The target is a bacterial single-stranded DNA-binding protein.

Target sequence: MVYVAAETNIRYKGEAMNNCMLTGYLYDDPTIERDEYSEYCEFTLITYEYVRNKKGKKKRYPTYLRLRAWDSGGRTIAKLGREGMKITVNASARNMEPEDDSVIIFRVNQFDFGCLDKE

Starting antibody Fv, with VH and VL each numbered sequentially: VH: EVQLQQSGAELVKPGASVKLSCKASGYTFTNHAIHWVKQRPGQGLEWIGLILTLNGKTYYNEKFKTRATLTVDKSSSTAYMQLSSLTSEDSAVYYCARLHSGGDSYFFAVWGTGTTVTVSS VL: QIVLTQSPALMAASPGEKVTITCSVSSSVNSNYLHWYQQKSETSPKPWIYGASNLASGVPIRFSGSGSGTSYSLTISSLEAEDAATYYCQQFSSSTYTFGGGTKLEIK

Backbone model:
């Protein structure tokens, strides 16, 4: 079976997967963007990668990911989310504009806030 | 509310250039691309191109690629389109537009007020 | 190079009549990316139907959209005077946005 991409008539073999699990911290307070058709909450998630350098010292490498959560999930994140809070998301990577590969955002499918008492 | 406010009408001579502006408000400018659309009197709509406001990358309809230049000024939340070597075929209303916020359909939910360009000899 | 051909280019109908406007696409497209806009004189286009069949905000329920593949239509079940306008179909495919030539709808 050959699969057809959503925006083209080109057929691709096999199913392509687009599913990420990300755990990190809110970089700043989430913000709501809306028009008369829909709304989304945008936030930046800081994730960490731990890598040893050539001297054997453990270094923490931060990655800043842009996420968008639509509708009721987005409202919840905007209402409850604050800078520094831990969140785990299941997300799909998306182009900011269709078929544009220069800017990637992550659409939140599901989320869960972590423990808030880690002061 | 989300708005795109465009510059006023332009009367120009053939062979000249014009630079049109589109000021965005009511949303975070760098979160959405700005598209440009042409409409000649009594004619249909024609997509010119888009600019990614975050990084300035542009995509053009091949028909306009050699004559249109899209730019942005992030500090003023303003997009610009420059058209060069104008002819009577360029007399039209030019719109800026933005896709809706939903992320799952790609229709133009927000349209600018339009700028009429008249090219007369 | 997708071409959208709208039919008819111009039509007139009486209040209460059923009106159907068609949009023919030169090759099959995803119906989720086929949209309709209403434009009245001296104003910007407004989204009217998106994803072939979904009514935009504020659009009266007498409007409907249908279609798939290469053939799409916009239908007004009972024409009202305020429906006089030009209607454009538009699609997105292969990094491009393409509009139909428009259908101007007038009241008899």
């Amino acid at each position: 079976m050959v699969y057809v991409a959503a925006e083209t008539n080109i057929r691709y073999k096999g199913e392509a997967m687009n599913n990420c699990m990300l755990t990190g911290y809110l970089y700043d307070d989430p913000t709501i963007e809306r028009d008369e058709y829909s709304e989304y909450c945008e936030f930046t998630l800081i994730t960490y990668e731990y890598v040893r350098n050539k001297k054997g010292k453990k270094k923490r490498y931060p990655t800043y990911l842009r996420l968008r959560a639509w509708d009721s999930g987005g409202r919840t994140i905007a209402k409850l989310g604050r800078e520094g809070m831990k969140i785990t998301v299941n997300a799909s990577a998306r182009n900011m504009e269709p078929e544009d590969d220069s800017v990637i955002i992550f659409r939140v499918n599901q989320f869960d806030f972590g423990c808030l008492d880690k002061e | 509310e989300v708005q795109l406010q465009q510059s006023g009408a332009e009367l120009v001579k053939p062979g000249a250039s014009v630079k049109l502006s589109c000021k965005a408000s009511g949303y975070t400018f760098t979160n959405h691309a700005i598209h440009w659309v042409k409409q000649r009197p009594g004619q249909g709509l024609e997509w010119i191109g888009l600019i990614l406001t975050l990084n300035g990358k542009t995509y053009y309809n091949e028909k306009f690629k050699t004559r249109a230049t899209l730019t942005v000024d992030k500090s003023s939340s303003t997009a610009y389109m420059q058209l060069s070597s104008l002819t009577s075929e360029d007399s039209a209303v030019y719109y800026c537009a933005r896709l809706h916020s939903g992320g799952d359909s790609y229709f133009f939910a927000v349209w600018g007020t339009g700028t009429t360009v008249t090219v007369s000899s | 190079q997708i071409v959208l051909t709208q039919s008819p280019a111009l039509m007139a109908a009486s209040p209460g009549e059923k009106v159907t406007i068609t949009c023919s696409v030169s090759s099959s497209v995803n119906s989720n990316y086929l949209h309709w806009y209403q434009q009245k004189s001296e104003t910007s286009p407004k989204p009217w139907i998106y994803g072939a069949s979904n009514l935009a905000s504020g659009v009266p329920i007498r409007f409907s959209g249908s279609g798939s593949g290469t053939s799409y239509s916009l239908t007004i079940s009972s024409l009202e005077a305020e429906d006089a306008a030009t209607y454009y179909c538009q699609q997105f495919s292969s990094s491009t946005y393409t509009f139909g030539g428009g259908t101007k709808l007038e009241i008899k």

All structures and binding outcomes here are computed predictions, so experiments might show something different.

## Round 1

Q: VH Y27D replaces a CDR-H1 tyrosine that grazes target E33, and VL F92I replaces a CDR-L3 ring resting on target P98 and E99. Is this variant predicted to bind more strongly than the starting design?

A: No, far weaker, so the starting design remains the running best. The variant cannot be placed reliably on the target. The tyrosine may support its loop's shape, but either mutation could be responsible.

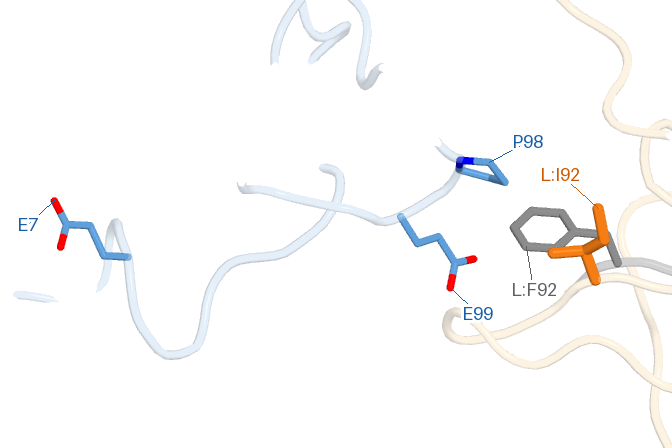
VL F92I near target E7, P98 and E99, with the old side chain gray, the new one orange and target residues blue. Here and below, any dashes link polar atoms that lie close in one sampled model; the description keeps to bonds found in a majority of the models.

## Round 2

Q: In CDR-L3, VL S95 touches target E99 and hydrogen-bonds to it through backbone and side chain. Does VL S95Q tend to improve or spoil predicted binding?

A: It seems to do neither, and serine stays. Glutamine keeps the backbone bond and reaches the backbone of target E99, while VL S94 adds a bond to that residue. One polar arrangement apparently serves as well as the other.

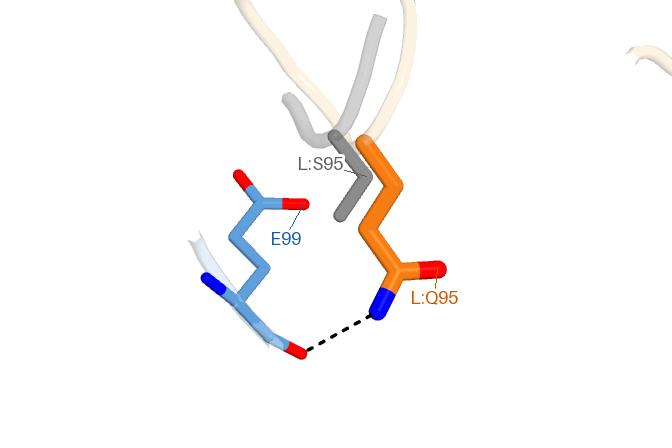
VL S95Q beside target E99.

## Round 3

Q: VL F92L puts leucine in place of the ring lying against target P98 and E99. Would you keep it or drop it?

A: Either way; predicted binding hardly shifts, and phenylalanine stays. Leucine touches target P98 but loses E99, which gains a backbone hydrogen bond from VL S94. An aromatic ring seems dispensable here.

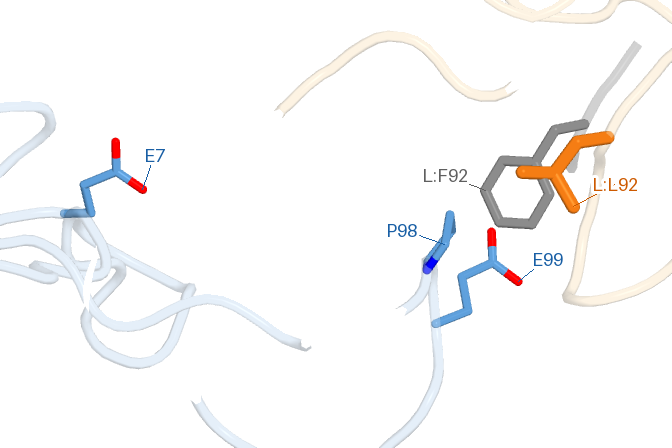
VL F92L with target E7, P98 and E99.

## Round 4

Q: In CDR-H1, VH N31 hydrogen-bonds to target Y40, E42 and R66, and through its backbone to R68. VH H32 leans on target Y40 and bonds to it. What verdict would you give VH N31F with VH H32T?

A: Unfavourable; predicted binding falls sharply, and the pair is dropped. No dependable complex emerges. Phenylalanine cannot make asparagine's side-chain bonds, and threonine may be too short to reach target Y40, but their effects are not separated.

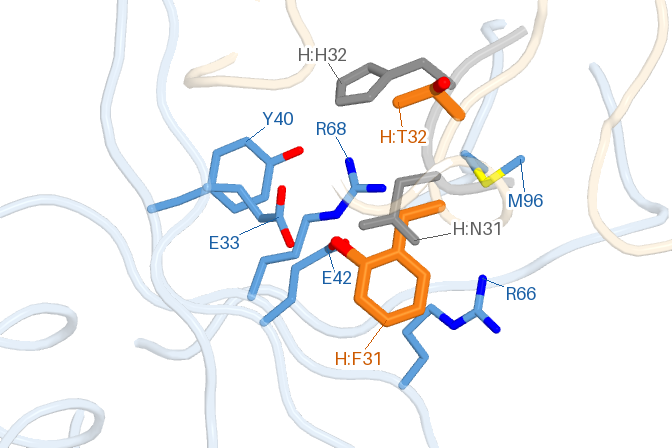
VH N31F and H32T among target E33, Y40, E42, R66, R68 and M96.

## Round 5

Q: VH G102L alters a CDR-H3 glycine whose backbone bonds to target S38 and W70. VL N30S alters a CDR-L1 residue with no lasting target contact. Is predicted binding better, worse or the same?

A: Much worse, and neither is kept. The variant's position on the target is uncertain. The glycine is the likelier cause, since leucine could crowd the interface or restrict the loop's turn.

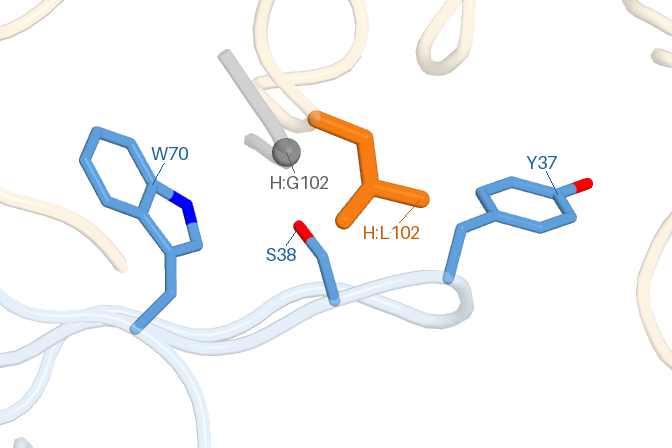
VH G102L near target Y37, S38 and W70.

## Round 6

Q: VL S57 in CDR-L2 sits against target E36 and Y37. Is the effect of VL S57R on predicted affinity positive, negative or null?

A: Null, so serine stays. Arginine touches target E36 without forming a salt bridge and loses Y37. A positive charge near an acid apparently offers little unless the groups pair up.

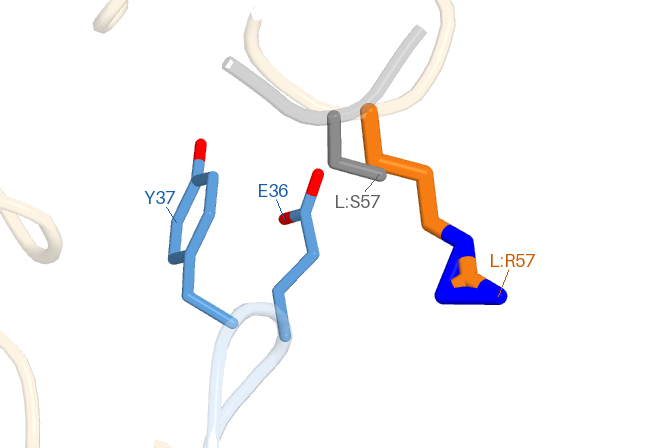
VL S57R beside target E36 and Y37.

## Round 7

Q: VH Y27P removes the tyrosine that brushes target E33, while VH A109Y enlarges a CDR-H3 alanine nestled against target Y37. Is this a stronger predicted binder than the running best?

A: No, far weaker, and both are discarded. With no trustworthy structure, the reasons are tentative: proline may distort CDR-H1, or tyrosine may not fit the alanine's space.

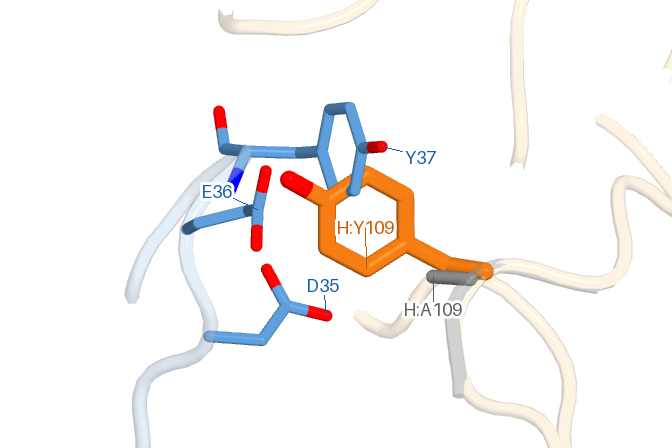
VH A109Y with target D35, E36 and Y37, the variant overlaid on the earlier design's pose.

## Round 8

Q: VH L52 in CDR-H2 contacts target E97 and D100, and VH Y106 in CDR-H3 contacts target P98. Do VH L52F and VH Y106W together tend to improve or spoil modelled binding?

A: They seem to do neither and are left behind. Phenylalanine additionally reaches target M96, S102 and V103, while tryptophan stays on P98. VH L99 and VL S94 gain contacts too, so a wider footprint need not mean a better fit.

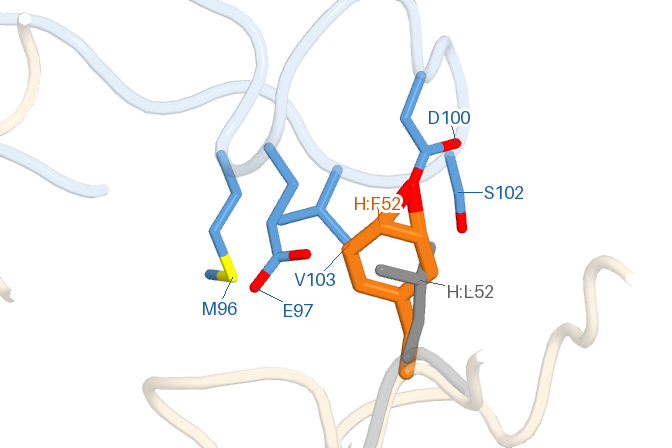
VH L52F among target M96, E97, D100, S102 and V103.

## Round 9

Q: VH L52I and VH Y106I change the same leucine on target E97 and D100 and the same tyrosine on target P98. Would you keep this variant or drop it?

A: Keep it; predicted binding improves, making it the running best. The isoleucines retain those partners, while hydrogen bonds from VH N31 to target R66 and VH G103 to target R94 disappear. The contacts do not explain the gain, and neither mutation can be credited alone.

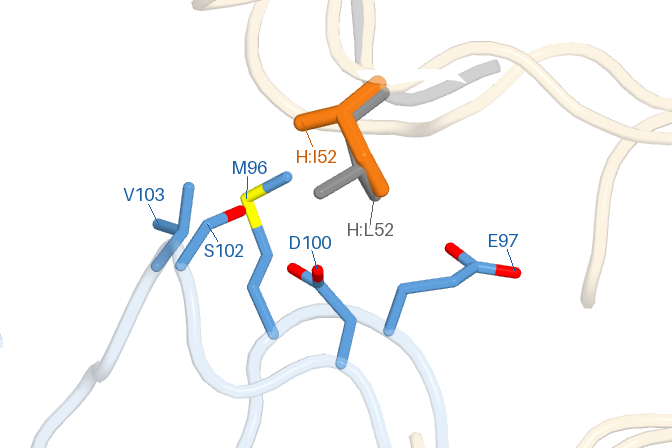
VH L52I among target M96, E97, D100, S102 and V103.

## Round 10

Q: VL S95 still holds target E99 through backbone and side-chain hydrogen bonds. What verdict would you give VL S95M?

A: Favourable; predicted binding goes up, and methionine joins the running best. It keeps the backbone bond and lies along target E99 and D100, while VH G103 regains its bond to target R94. Since glutamine makes no difference here, the benefit probably comes from nonpolar surface more than length.

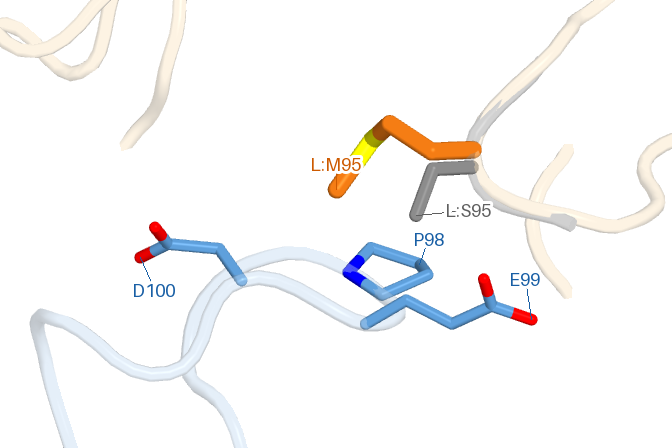
VL S95M beside target P98, E99 and D100.

## Round 11

Q: VH F107G strips away a CDR-H3 ring that presses against target Y37. Is the variant expected to bind better than, worse than or the same as the running best?

A: Far worse, so phenylalanine stays. Glycine makes no persistent contact, VH I106 shifts from target P98 to Y37, and VH I52 loses target E97. The ring likely both covers target Y37 and keeps its own loop in position.

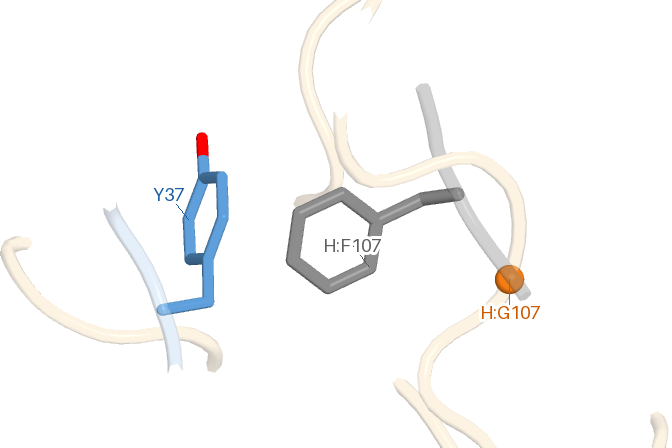
VH F107G next to target Y37.

## Round 12

Q: VH H35 in CDR-H1 hydrogen-bonds to target E97. VH S101 in CDR-H3 bonds to target D35 and W70 and touches Y40. Is the effect of VH H35Y with VH S101Y on computed affinity positive, negative or null?

A: Positive, and both enter the running best. VH Y35 bonds to target E97 and also rests against it, while VH Y101 trades serine's partners for target M96, E97 and P98. Fuller packing around this target loop may outweigh the lost hydrogen bonds, including those from VH N31, G102 and G103 to target Y40, S38 and R94. Each tyrosine's share is unknown.

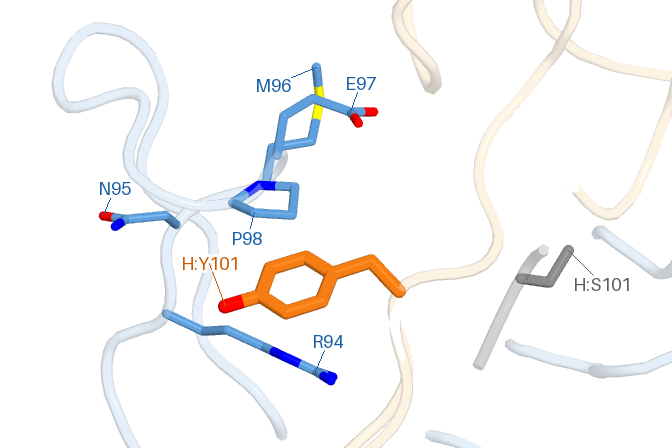
VH S101Y with target R94, N95, M96, E97 and P98, the earlier binder overlaid on the variant's pose.

## Round 13

Q: VH A33 in CDR-H1 touches target E97 and hydrogen-bonds to it through the backbone. Is the VH A33P variant a stronger predicted binder than the running best?

A: No, much weaker, and alanine stays. Proline contacts target M96 and E97, but the hydrogen bond is gone. Proline has no backbone NH to donate, which probably accounts for the loss.

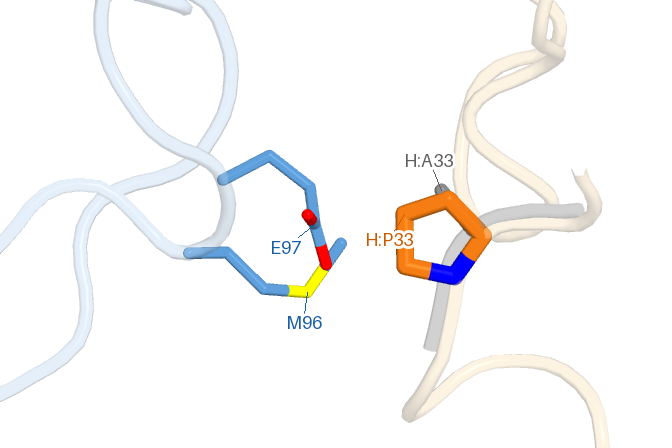
VH A33P beside target M96 and E97.

## Round 14

Q: VH I52 lies against target E97 and D100, and VH G102 now only skims target R94. Do VH I52Y and VH G102L tend to improve or spoil predicted binding?

A: They tend to spoil it badly and are dropped. No reliable bound arrangement is found. Both variants carrying VH G102L fare poorly, suggesting that the loop needs glycine, although the mutation is never tested alone and the bulky tyrosine may contribute.

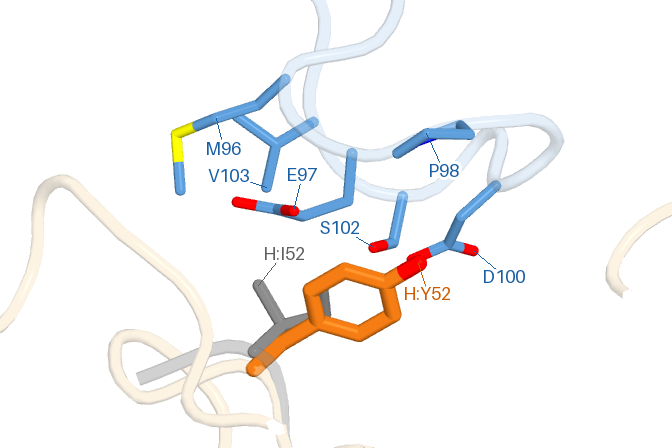
VH I52Y among target M96, E97, P98, D100, S102 and V103.

## Round 15

Q: VH N55E changes a CDR-H2 asparagine hydrogen-bonded to target S102, and VH G103L changes a CDR-H3 glycine in faint contact with target R94. Would you keep the pair or drop it?

A: Drop it; predicted binding suffers. Glutamate touches target S102 without the bond, and leucine reaches target R107. An added negative charge near this acidic target loop may be costly, as may the loss of glycine's flexibility.

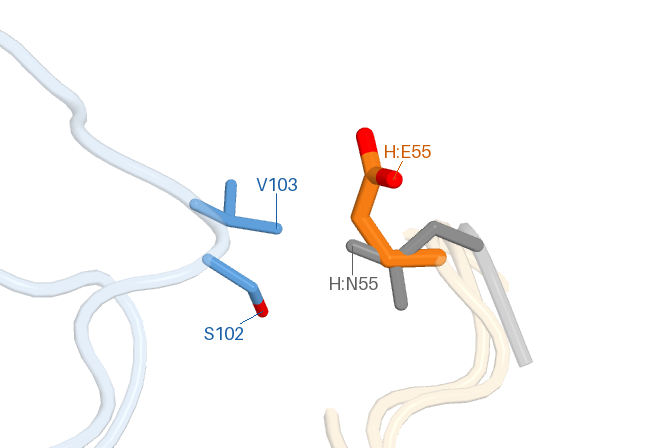
VH N55E near target S102 and V103.

## Round 16

Q: VH L54 in CDR-H2 makes a hydrophobic contact with target V103. What verdict would you give VH L54F?

A: Unfavourable; modelled binding goes down, and leucine stays. Phenylalanine still meets target V103, and VH N31 even regains its bond to target R66. The contacts leave the decline unexplained, though a rigid ring may fit less comfortably.

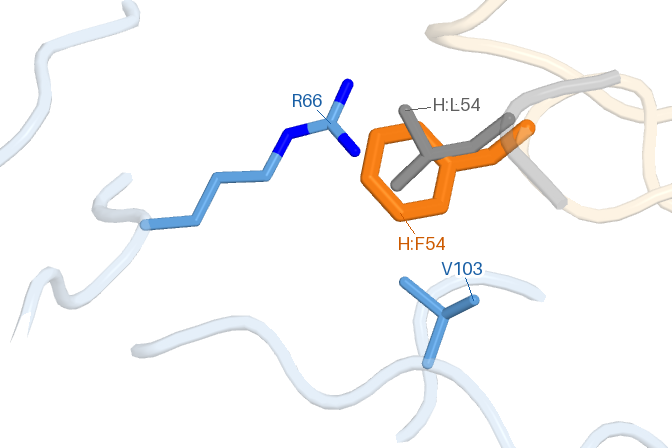
VH L54F with target R66 and V103.

## Round 17

Q: VH I52L and VL M95S restore starting residues where isoleucine meets target E97 and D100 and methionine lies along target E99 and D100. Is predicted binding better, worse or the same?

A: Far worse, so the running best stands. Leucine keeps the same partners, but serine scarcely reaches target E99 and the backbone bond is lost. This agrees with methionine's benefit in round 10, without isolating the role of isoleucine.

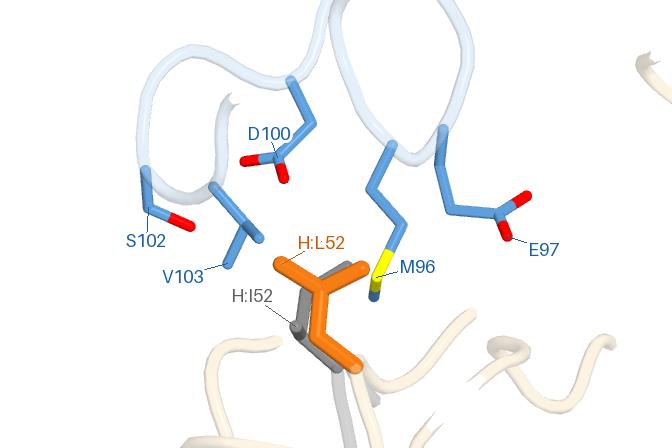
VH I52L among target M96, E97, D100, S102 and V103.

## What the predictions favour

The overall best comes from round 12 and is predicted to bind far better than the start. It carries VH H35Y, L52I, S101Y and Y106I, plus VL S95M.

Final sequence: VH: EVQLQQSGAELVKPGASVKLSCKASGYTFTNHAIYWVKQRPGQGLEWIGLIITLNGKTYYNEKFKTRATLTVDKSSSTAYMQLSSLTSEDSAVYYCARLHYGGDSIFFAVWGTGTTVTVSS VL: QIVLTQSPALMAASPGEKVTITCSVSSSVNSNYLHWYQQKSETSPKPWIYGASNLASGVPIRFSGSGSGTSYSLTISSLEAEDAATYYCQQFSSMTYTFGGGTKLEIK

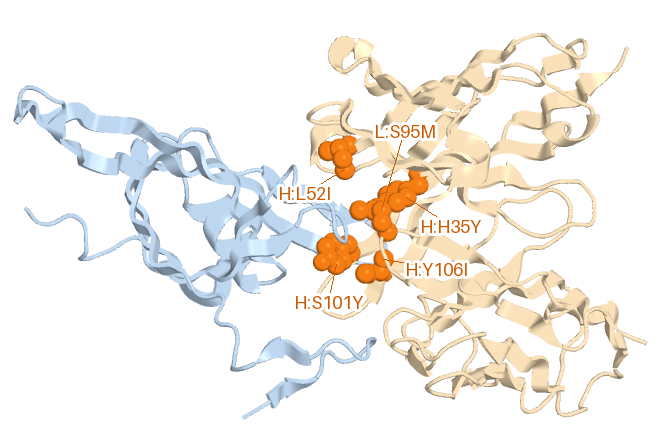
The final complex, with the target pale blue, the binder pale orange and side chains that differ from the start as orange spheres.

The predictions favour close packing around the target loop from M96 to V103. Tyrosines at VH 35 and 101 help as a pair, as do isoleucines at VH 52 and 106, and methionine at VL 95 helps alone. Leucine suits VH 54, while VL 92 accepts phenylalanine or leucine. Polar groups anchor this packing: the VH A33 backbone bonds to target E97, VH Y59 to D100 and VH N55 to S102, and VH K57 forms a salt bridge with target D101.

A second patch spans target E33 to Y40. There, aromatic VH F107 and small VH A109 meet target Y37, VH R98 pairs with target D35, and polar VH T28 and H32 bond to target E33 and Y40.

The predictions argue directly against proline at VH 33, phenylalanine at VH 54 and glycine at VH 107. Less certainly, because the evidence comes from paired mutations, they favour retaining VH Y27, N31, H32 and N55, and avoiding bulk at VH G102, G103 and A109.